Nanobody mutations at the TsaE interface

Target, the tRNA threonylcarbamoyladenosine biosynthesis protein TsaE from Pseudomonadota: MVALGARLGALIEPPMVIFLQGELGMGKTTLARGVLRALGHTGAVKSPTYTLVEPYEFEGGKVVYHFDLYRLGDPEELEFMGIRDYFGDMSLCLVEWPERGRGALPVADLVINIETENRGRRLGVSAATKKGGRVLAQLAR

Starting nanobody (VHH): EVQLVESGGGLVQTGDSLRLSCAASGSIFNPHEMAWFRQAPGKQRELVARVFRNGIIRYADFAKVRFTISRDTAKQTVYLQMSSLRPEDTAVYYCAVFFELRSYWGQGTQVTVSS

Modelled complex:
Amino acid sequence: MVALGARLGALIEPPMVIFLQGELGMGKTTLARGVLRALGHTGAVKSPTYTLVEPYEFEGGKVVYHFDLYRLGDPEELEFMGIRDYFGDMSLCLVEWPERGRGALPVADLVINIETENRGRRLGVSAATKKGGRVLAQLAR
Amino acid sequence: EVQLVESGGGLVQTGDSLRLSCAASGSIFNPHEMAWFRQAPGKQRELVARVFRNGIIRYADFAKVRFTISRDTAKQTVYLQMSSLRPEDTAVYYCAVFFELRSYWGQGTQVTVSS
């Protein structure tokens, strides 16, 4: 999980939207932490379940928004907080529980699905954009 | 109950400056995010600037040179310093607070910039 986060962090550039899917406790936040650490974050990373989003700033004006939509009741709340402005040209967005925001989120560049498999976790990575496809091809190497 | 009170709007001329303020009262303490939005007649509401509790600030492209957001945590107050105002800045400016998964909005203050 951490190793994949480190590789993603080395390969992705703003703008980018990544959906993190999987049941509770499957390692979505661990993956997000790996990405943030690869970009240079040294502090704690907790899922922003009660704040919805946590921003992280990096050199060069890059910003990562870590979303957790688990407790989102109405996707319309995303519109009220101006969700579109989080998906700007200098932003990397890591979205846990994206299905809770259906209808208010953009198309993701990458979708990472974490499932249980016998002795561990199985990771499926798919791309829905050309930009996502380039990252996915590099991850496969 | 949460109440947001905006002030500082008015009628000004192109090139003028204004300072908007918004005080949050009630049960809100140290909200995760405070922001300014604006809505011109016939247009959708748009972000002007937001400031997070950890000090990170984000501006809309039109605002990043001419406007400055700040917050005073002790007073639960957010400010928007607007400089070099243009007629296209004419709008109702809304204060917003995001706290415990909910959004709270002020009544708005009108800013009108004459040419």

The site on TsaE spans a strand surface (Val53 to Glu57, Val63, Tyr65), two loops (Tyr50 to Leu52, Arg71 to Asp74) and a mostly helical stretch from Glu77 to Tyr86. Numbering is sequential along each chain, not by an antibody scheme. All structures and binding changes here are computed from modelled interfaces, not measured. Each round mutates the reference, the best nanobody so far.

1. H32N, F52W and I57R go into the starting design. His32 in CDR1 contacts target Thr51 and the Val53 backbone; in CDR2, Phe52 rests on target Pro55, Tyr65 and Tyr86, and Ile57 grazes Glu57. The variant underperforms in silico and is dropped. Asn32 and Trp52 keep the old contacts, Arg57 finds no steady partner, and binder Arg50 gains a salt bridge to target Asp85. These contacts do not explain the loss.

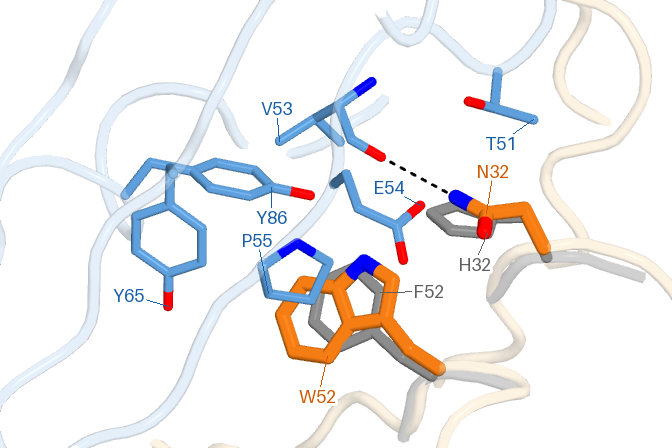
F52W and H32N beside target Thr51, Val53, Pro55, Tyr65 and Tyr86, with old side chains gray, new ones orange and target residues blue. Only one of the repeated predictions is pictured each time, with dashes for its possible hydrogen bonds; the text follows the consensus of the predictions, so the two can differ.

2. N54K, E100Y and L101T come together. Asn54 in CDR2 brushes target Glu54 and Pro55; in CDR3, Glu100 skims target Tyr50, and Leu101 lies against Tyr50, Leu52 and Arg71. The calculation strongly disfavors the set, and the reference stands. No reliable pose emerges, so the cause is unclear.

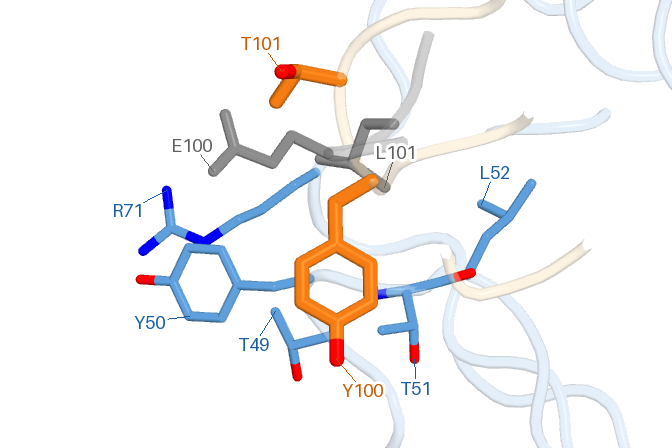
L101T and E100Y, overlaid on the reference pose, near target Tyr50, Leu52 and Arg71.

3. F52K, R58H and R102G follow. Phe52 covers target Pro55, Tyr65 and Tyr86, Arg58 in CDR2 touches target Val63 and hydrogen-bonds to Tyr65, and Arg102 in CDR3 just reaches target Glu77. The mutations are expected to hurt badly and are discarded. The model cannot place this variant with confidence; a charged lysine on a largely nonpolar patch is one possible cause.

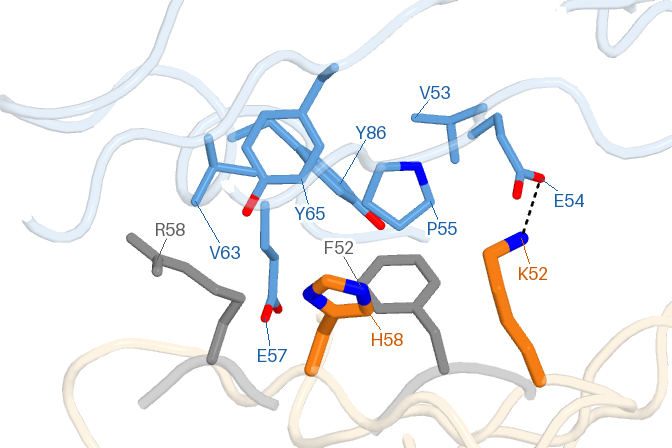
F52K and R58H with target Pro55, Val63, Tyr65 and Tyr86.

4. R50Q, R53S and I56S all alter CDR2. Arg50 hydrogen-bonds to target Tyr86 and the backbone of Met81 and Gly82, Arg53 grazes target Thr51, and Ile56 lies along target Pro55 to Glu57. The combination is computed to be unfavorable and is not kept. Gln50 holds only the Tyr86 bond, and both serines make slight contact. Despite some gains elsewhere, binder Glu33 loses target Tyr86, His32 loses Thr51 and Phe52 loses Tyr65. The shorter side chains plausibly lack the reach of the old ones.

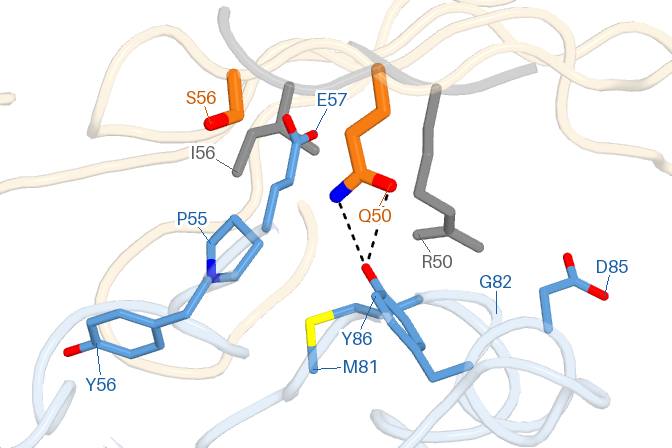
R50Q and I56S with target Pro55 to Glu57, Met81, Gly82 and Tyr86.

5. R102P changes a residue in only glancing contact with target Glu77. It is expected to reduce affinity sharply, so Arg102 stays. There is no dependable pose, but proline may restrict the CDR3 backbone in a way that spoils its fit.

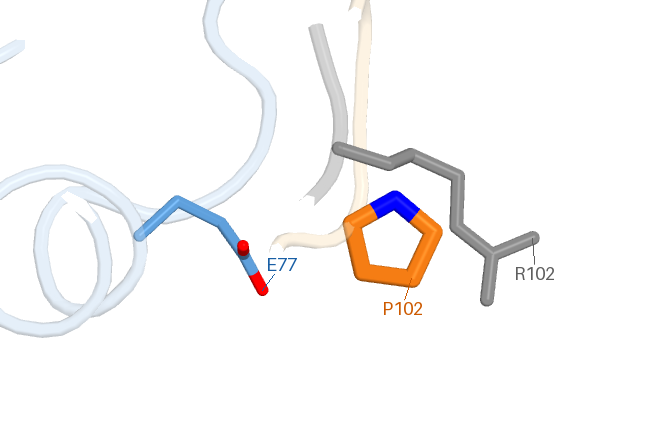
R102P near target Glu77.

6. F98Y adds a hydroxyl to a CDR3 ring that sits against target Met81. The calculation is essentially indifferent, and the reference keeps Phe98. Tyr98 only skims Met81, and its hydroxyl appears to find nothing useful.

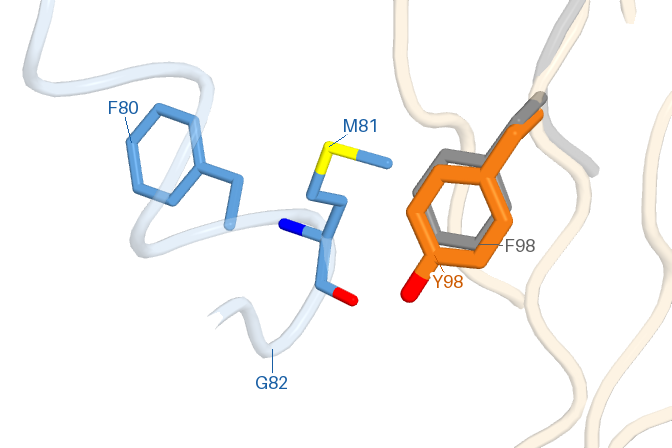
F98Y beside target Phe80, Met81 and Gly82.

7. R50V replaces the arginine that leans on target Tyr86 and bonds to it and to the Met81 and Gly82 backbone. In silico it underperforms by a wide margin and is set aside. No trustworthy pose results. Valine is short and cannot make side-chain hydrogen bonds, which suggests that this position needs both reach and donors.

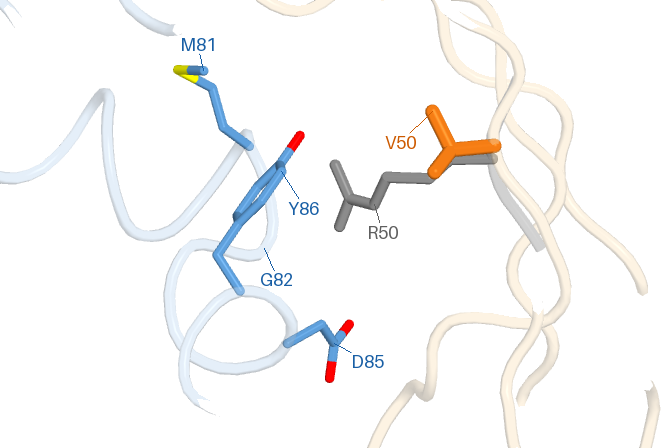
R50V with target Met81, Gly82, Asp85 and Tyr86.

8. H32N and F52W return, now with L101G. His32 meets target Thr51 and Val53, Phe52 meets target Pro55, Tyr65 and Tyr86, and Leu101 meets target Tyr50, Leu52 and Arg71. The trio is favored by the calculation and becomes the reference. Asn32 bonds to target Glu54 instead of Val53, Trp52 covers the same patch, and Gly101 lies lightly along both target loops. Binder Glu100 gains a backbone-to-backbone bond with target Tyr50, Arg50 pairs with target Asp85, and framework Phe37 moves from target Gly82 to Met81. Removing the leucine may let CDR3 approach more closely, though this round does not isolate that mutation.

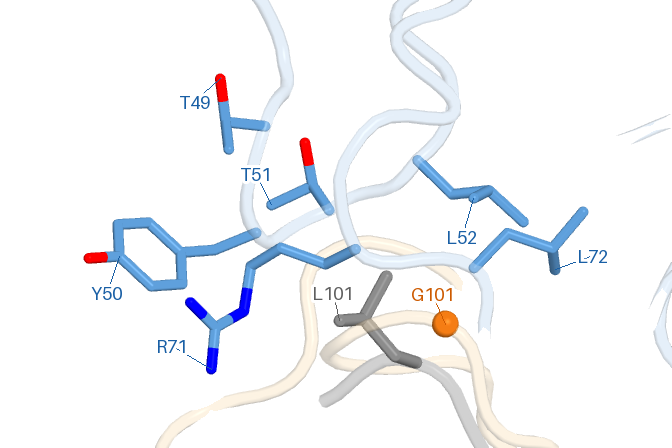
L101G among target Tyr50, Leu52, Arg71 and Leu72.

9. F98Y is tried on the new reference, where Phe98 still rests on target Met81. It is expected to enhance affinity greatly and is carried forward. Tyr98 nestles among target Thr51, Leu52, Leu72 and Met81. Binder Gly101 forms a backbone-to-backbone bond with target Gly73, while Asn32 and Trp52 both engage target Val53. Since the same mutation is neutral in round 6, its value depends on context; Gly101 perhaps lets the loop seat the ring more deeply.

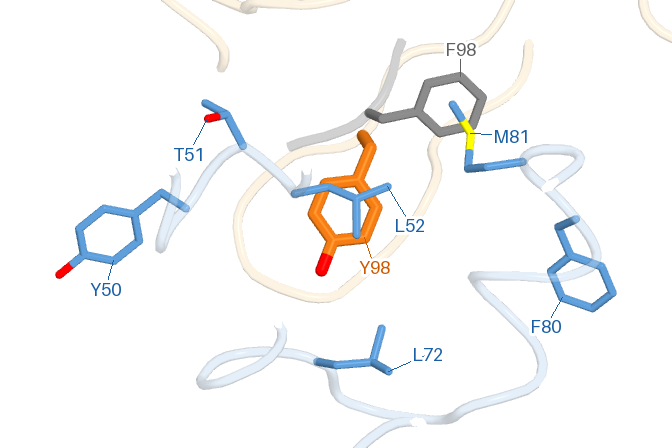
F98Y with target Thr51, Leu52, Leu72 and Met81.

10. N54S shortens a side chain that now hydrogen-bonds to target Glu54 and the Pro55 backbone. The mutation is computed to be about neutral, and Asn54 remains. Ser54 merely brushes Glu54, while binder Trp52 gains a bond to the target Val53 backbone and Arg58 touches target Val63. The lost bonds may be worth little, or these gains may offset them.

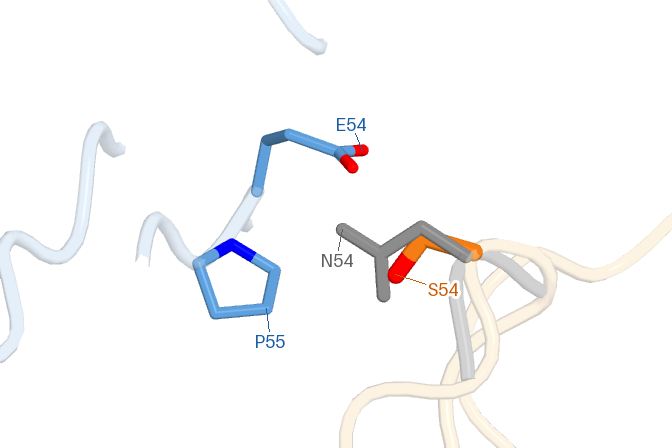
N54S beside target Glu54 and Pro55.

11. R58Q, G101R and S103N are combined. Arg58 pairs with target Glu57 and bonds to Tyr65, Gly101 bonds to target Gly73, and Ser103 in CDR3 bonds to target Glu77 and touches Met81. The calculation heavily disfavors the variant, leaving the reference unchanged. The pose shifts: Gln58 keeps Tyr65 but loses the salt bridge, Arg101 trades Gly73 for target Leu52 and Arg71, and Asn103 trades Glu77 for the target Phe80 backbone. Binder Asn32 also loses its hydrogen bonds. Extra bulk in CDR3 may be displacing the nanobody.

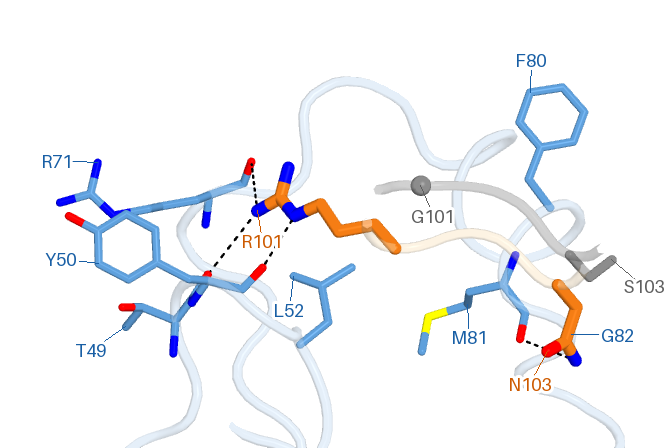
G101R and S103N, with the old binder overlaid on the new pose, near target Leu52, Arg71, Phe80 and Met81.

12. S103E alone replaces the serine whose side chain and backbone both bond to target Glu77. This is expected to hurt severely, and Ser103 is retained. The pose is uncertain, but a longer, negative side chain would likely crowd and repel Glu77.

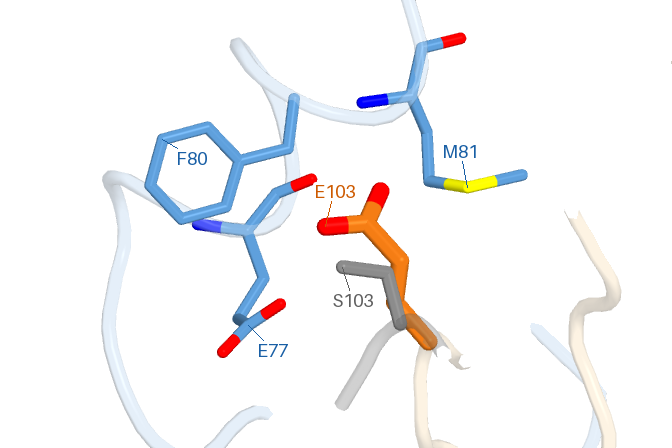
S103E, overlaid on the reference pose, near target Glu77, Phe80 and Met81.

13. N32H, E33Q and R58G alter three polar residues. Asn32 bonds to target Val53 and Glu54, Glu33 in CDR1 to target Tyr86, and Arg58 to target Glu57 and Tyr65. The set is computed to be highly unfavorable and is dropped. No convincing complex is predicted. Histidine at 32 is compatible with the starting pose, so the other mutations may matter more, but they are not separated here.

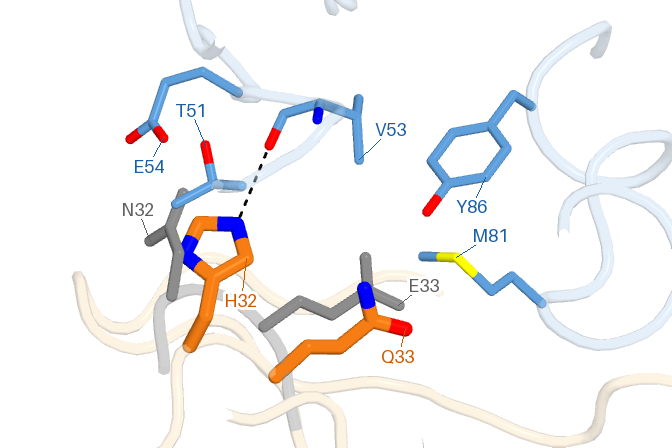
N32H and E33Q with target Thr51, Val53, Glu54 and Tyr86.

14. N32L, R50I and W52V introduce aliphatic side chains. Asn32 bonds to target Val53 and Glu54, Arg50 engages target Met81, Gly82, Asp85 and Tyr86, and Trp52 covers target Val53, Pro55, Tyr65 and Tyr86. The variant underperforms drastically in silico and is not adopted. It has no reliable placement. Lost hydrogen bonds and aromatic surface are plausible causes, in line with round 7.

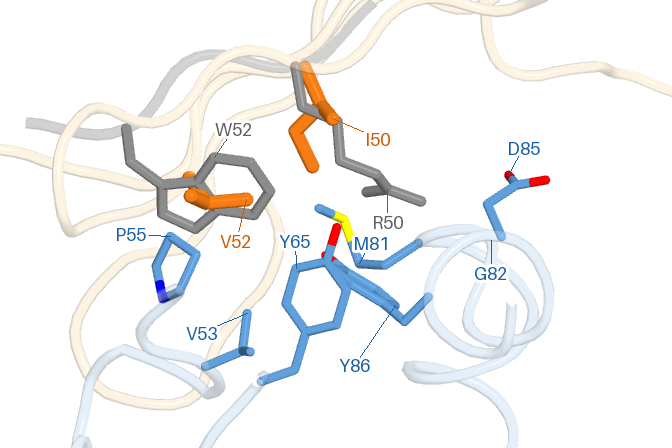
R50I and W52V, overlaid on the reference pose, near target Pro55, Tyr65, Asp85 and Tyr86.

15. G101L restores the original leucine where glycine bonds to the target Gly73 backbone. The reversal is expected to reduce affinity substantially, so Gly101 stays. Leu101 contacts target Tyr50 and Arg71, but the Gly73 bond disappears. Binder Asn32 also loses its bond to target Glu54, Arg50 its bond to Tyr86, and Phe37 its contact with Met81. This single mutation supports the idea that a side chain here props the surfaces apart.

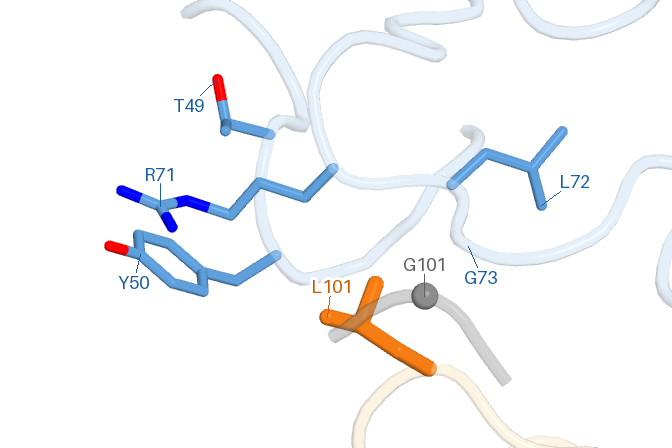
G101L beside target Tyr50, Arg71 and Gly73.

16. N32Y, R58H and R102I are made together. Asn32 contacts target Thr51, Val53 and Glu54, Arg58 holds target Glu57 and Tyr65, and Arg102 grazes target Glu77. The mutations are strongly disfavored by the calculation and are discarded. Without a credible pose, crowding at 32 and a lost salt bridge at 58 remain only guesses.

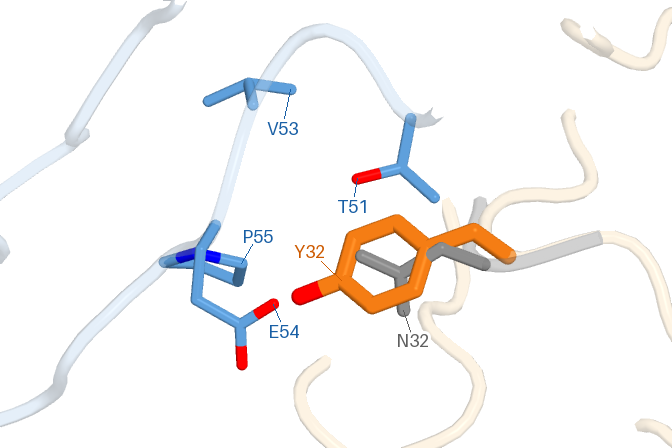
N32Y with target Thr51, Val53, Glu54 and Pro55.

The best design comes from round 9 and carries H32N, F52W, F98Y and L101G. It far outperforms the start in silico, and its interface is predicted with confidence.

Final nanobody: EVQLVESGGGLVQTGDSLRLSCAASGSIFNPNEMAWFRQAPGKQRELVARVWRNGIIRYADFAKVRFTISRDTAKQTVYLQMSSLRPEDTAVYYCAVYFEGRSYWGQGTQVTVSS

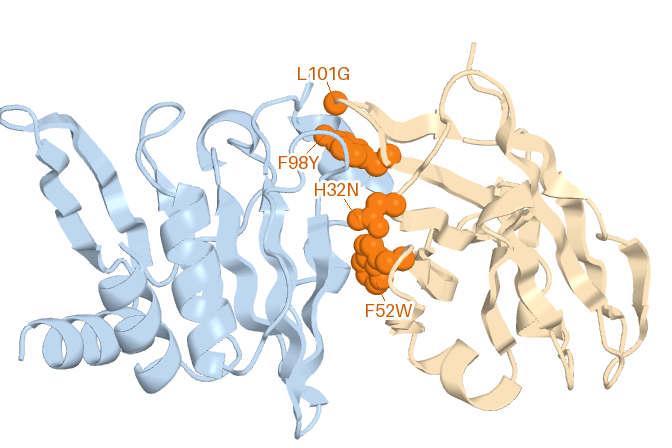
The final complex, with TsaE pale blue, the nanobody pale orange and the side chains changed by H32N, F52W, F98Y and L101G as orange spheres.

Against TsaE, the predictions favor a CDR3 that lies close to the target loops. Glycine at binder position 101 allows a backbone bond to target Gly73, tyrosine at 98 packs among target Thr51, Leu52, Leu72 and Met81 in that setting, and a small serine at 103 bonds to target Glu77. In CDR2 they favor a long, positive Arg50 facing target Asp85, Tyr86 and the nearby backbone.

With support only from combined mutations, the predictions also favor an aromatic ring at binder position 52, a hydrophobic Ile56, Arg58 opposite target Glu57, and polar Asn32 and Glu33 in CDR1. Position 54 accepts either asparagine or serine. The calculation disfavors bulk at 101, a negative charge at 103, proline at 102 and short aliphatic side chains at 50.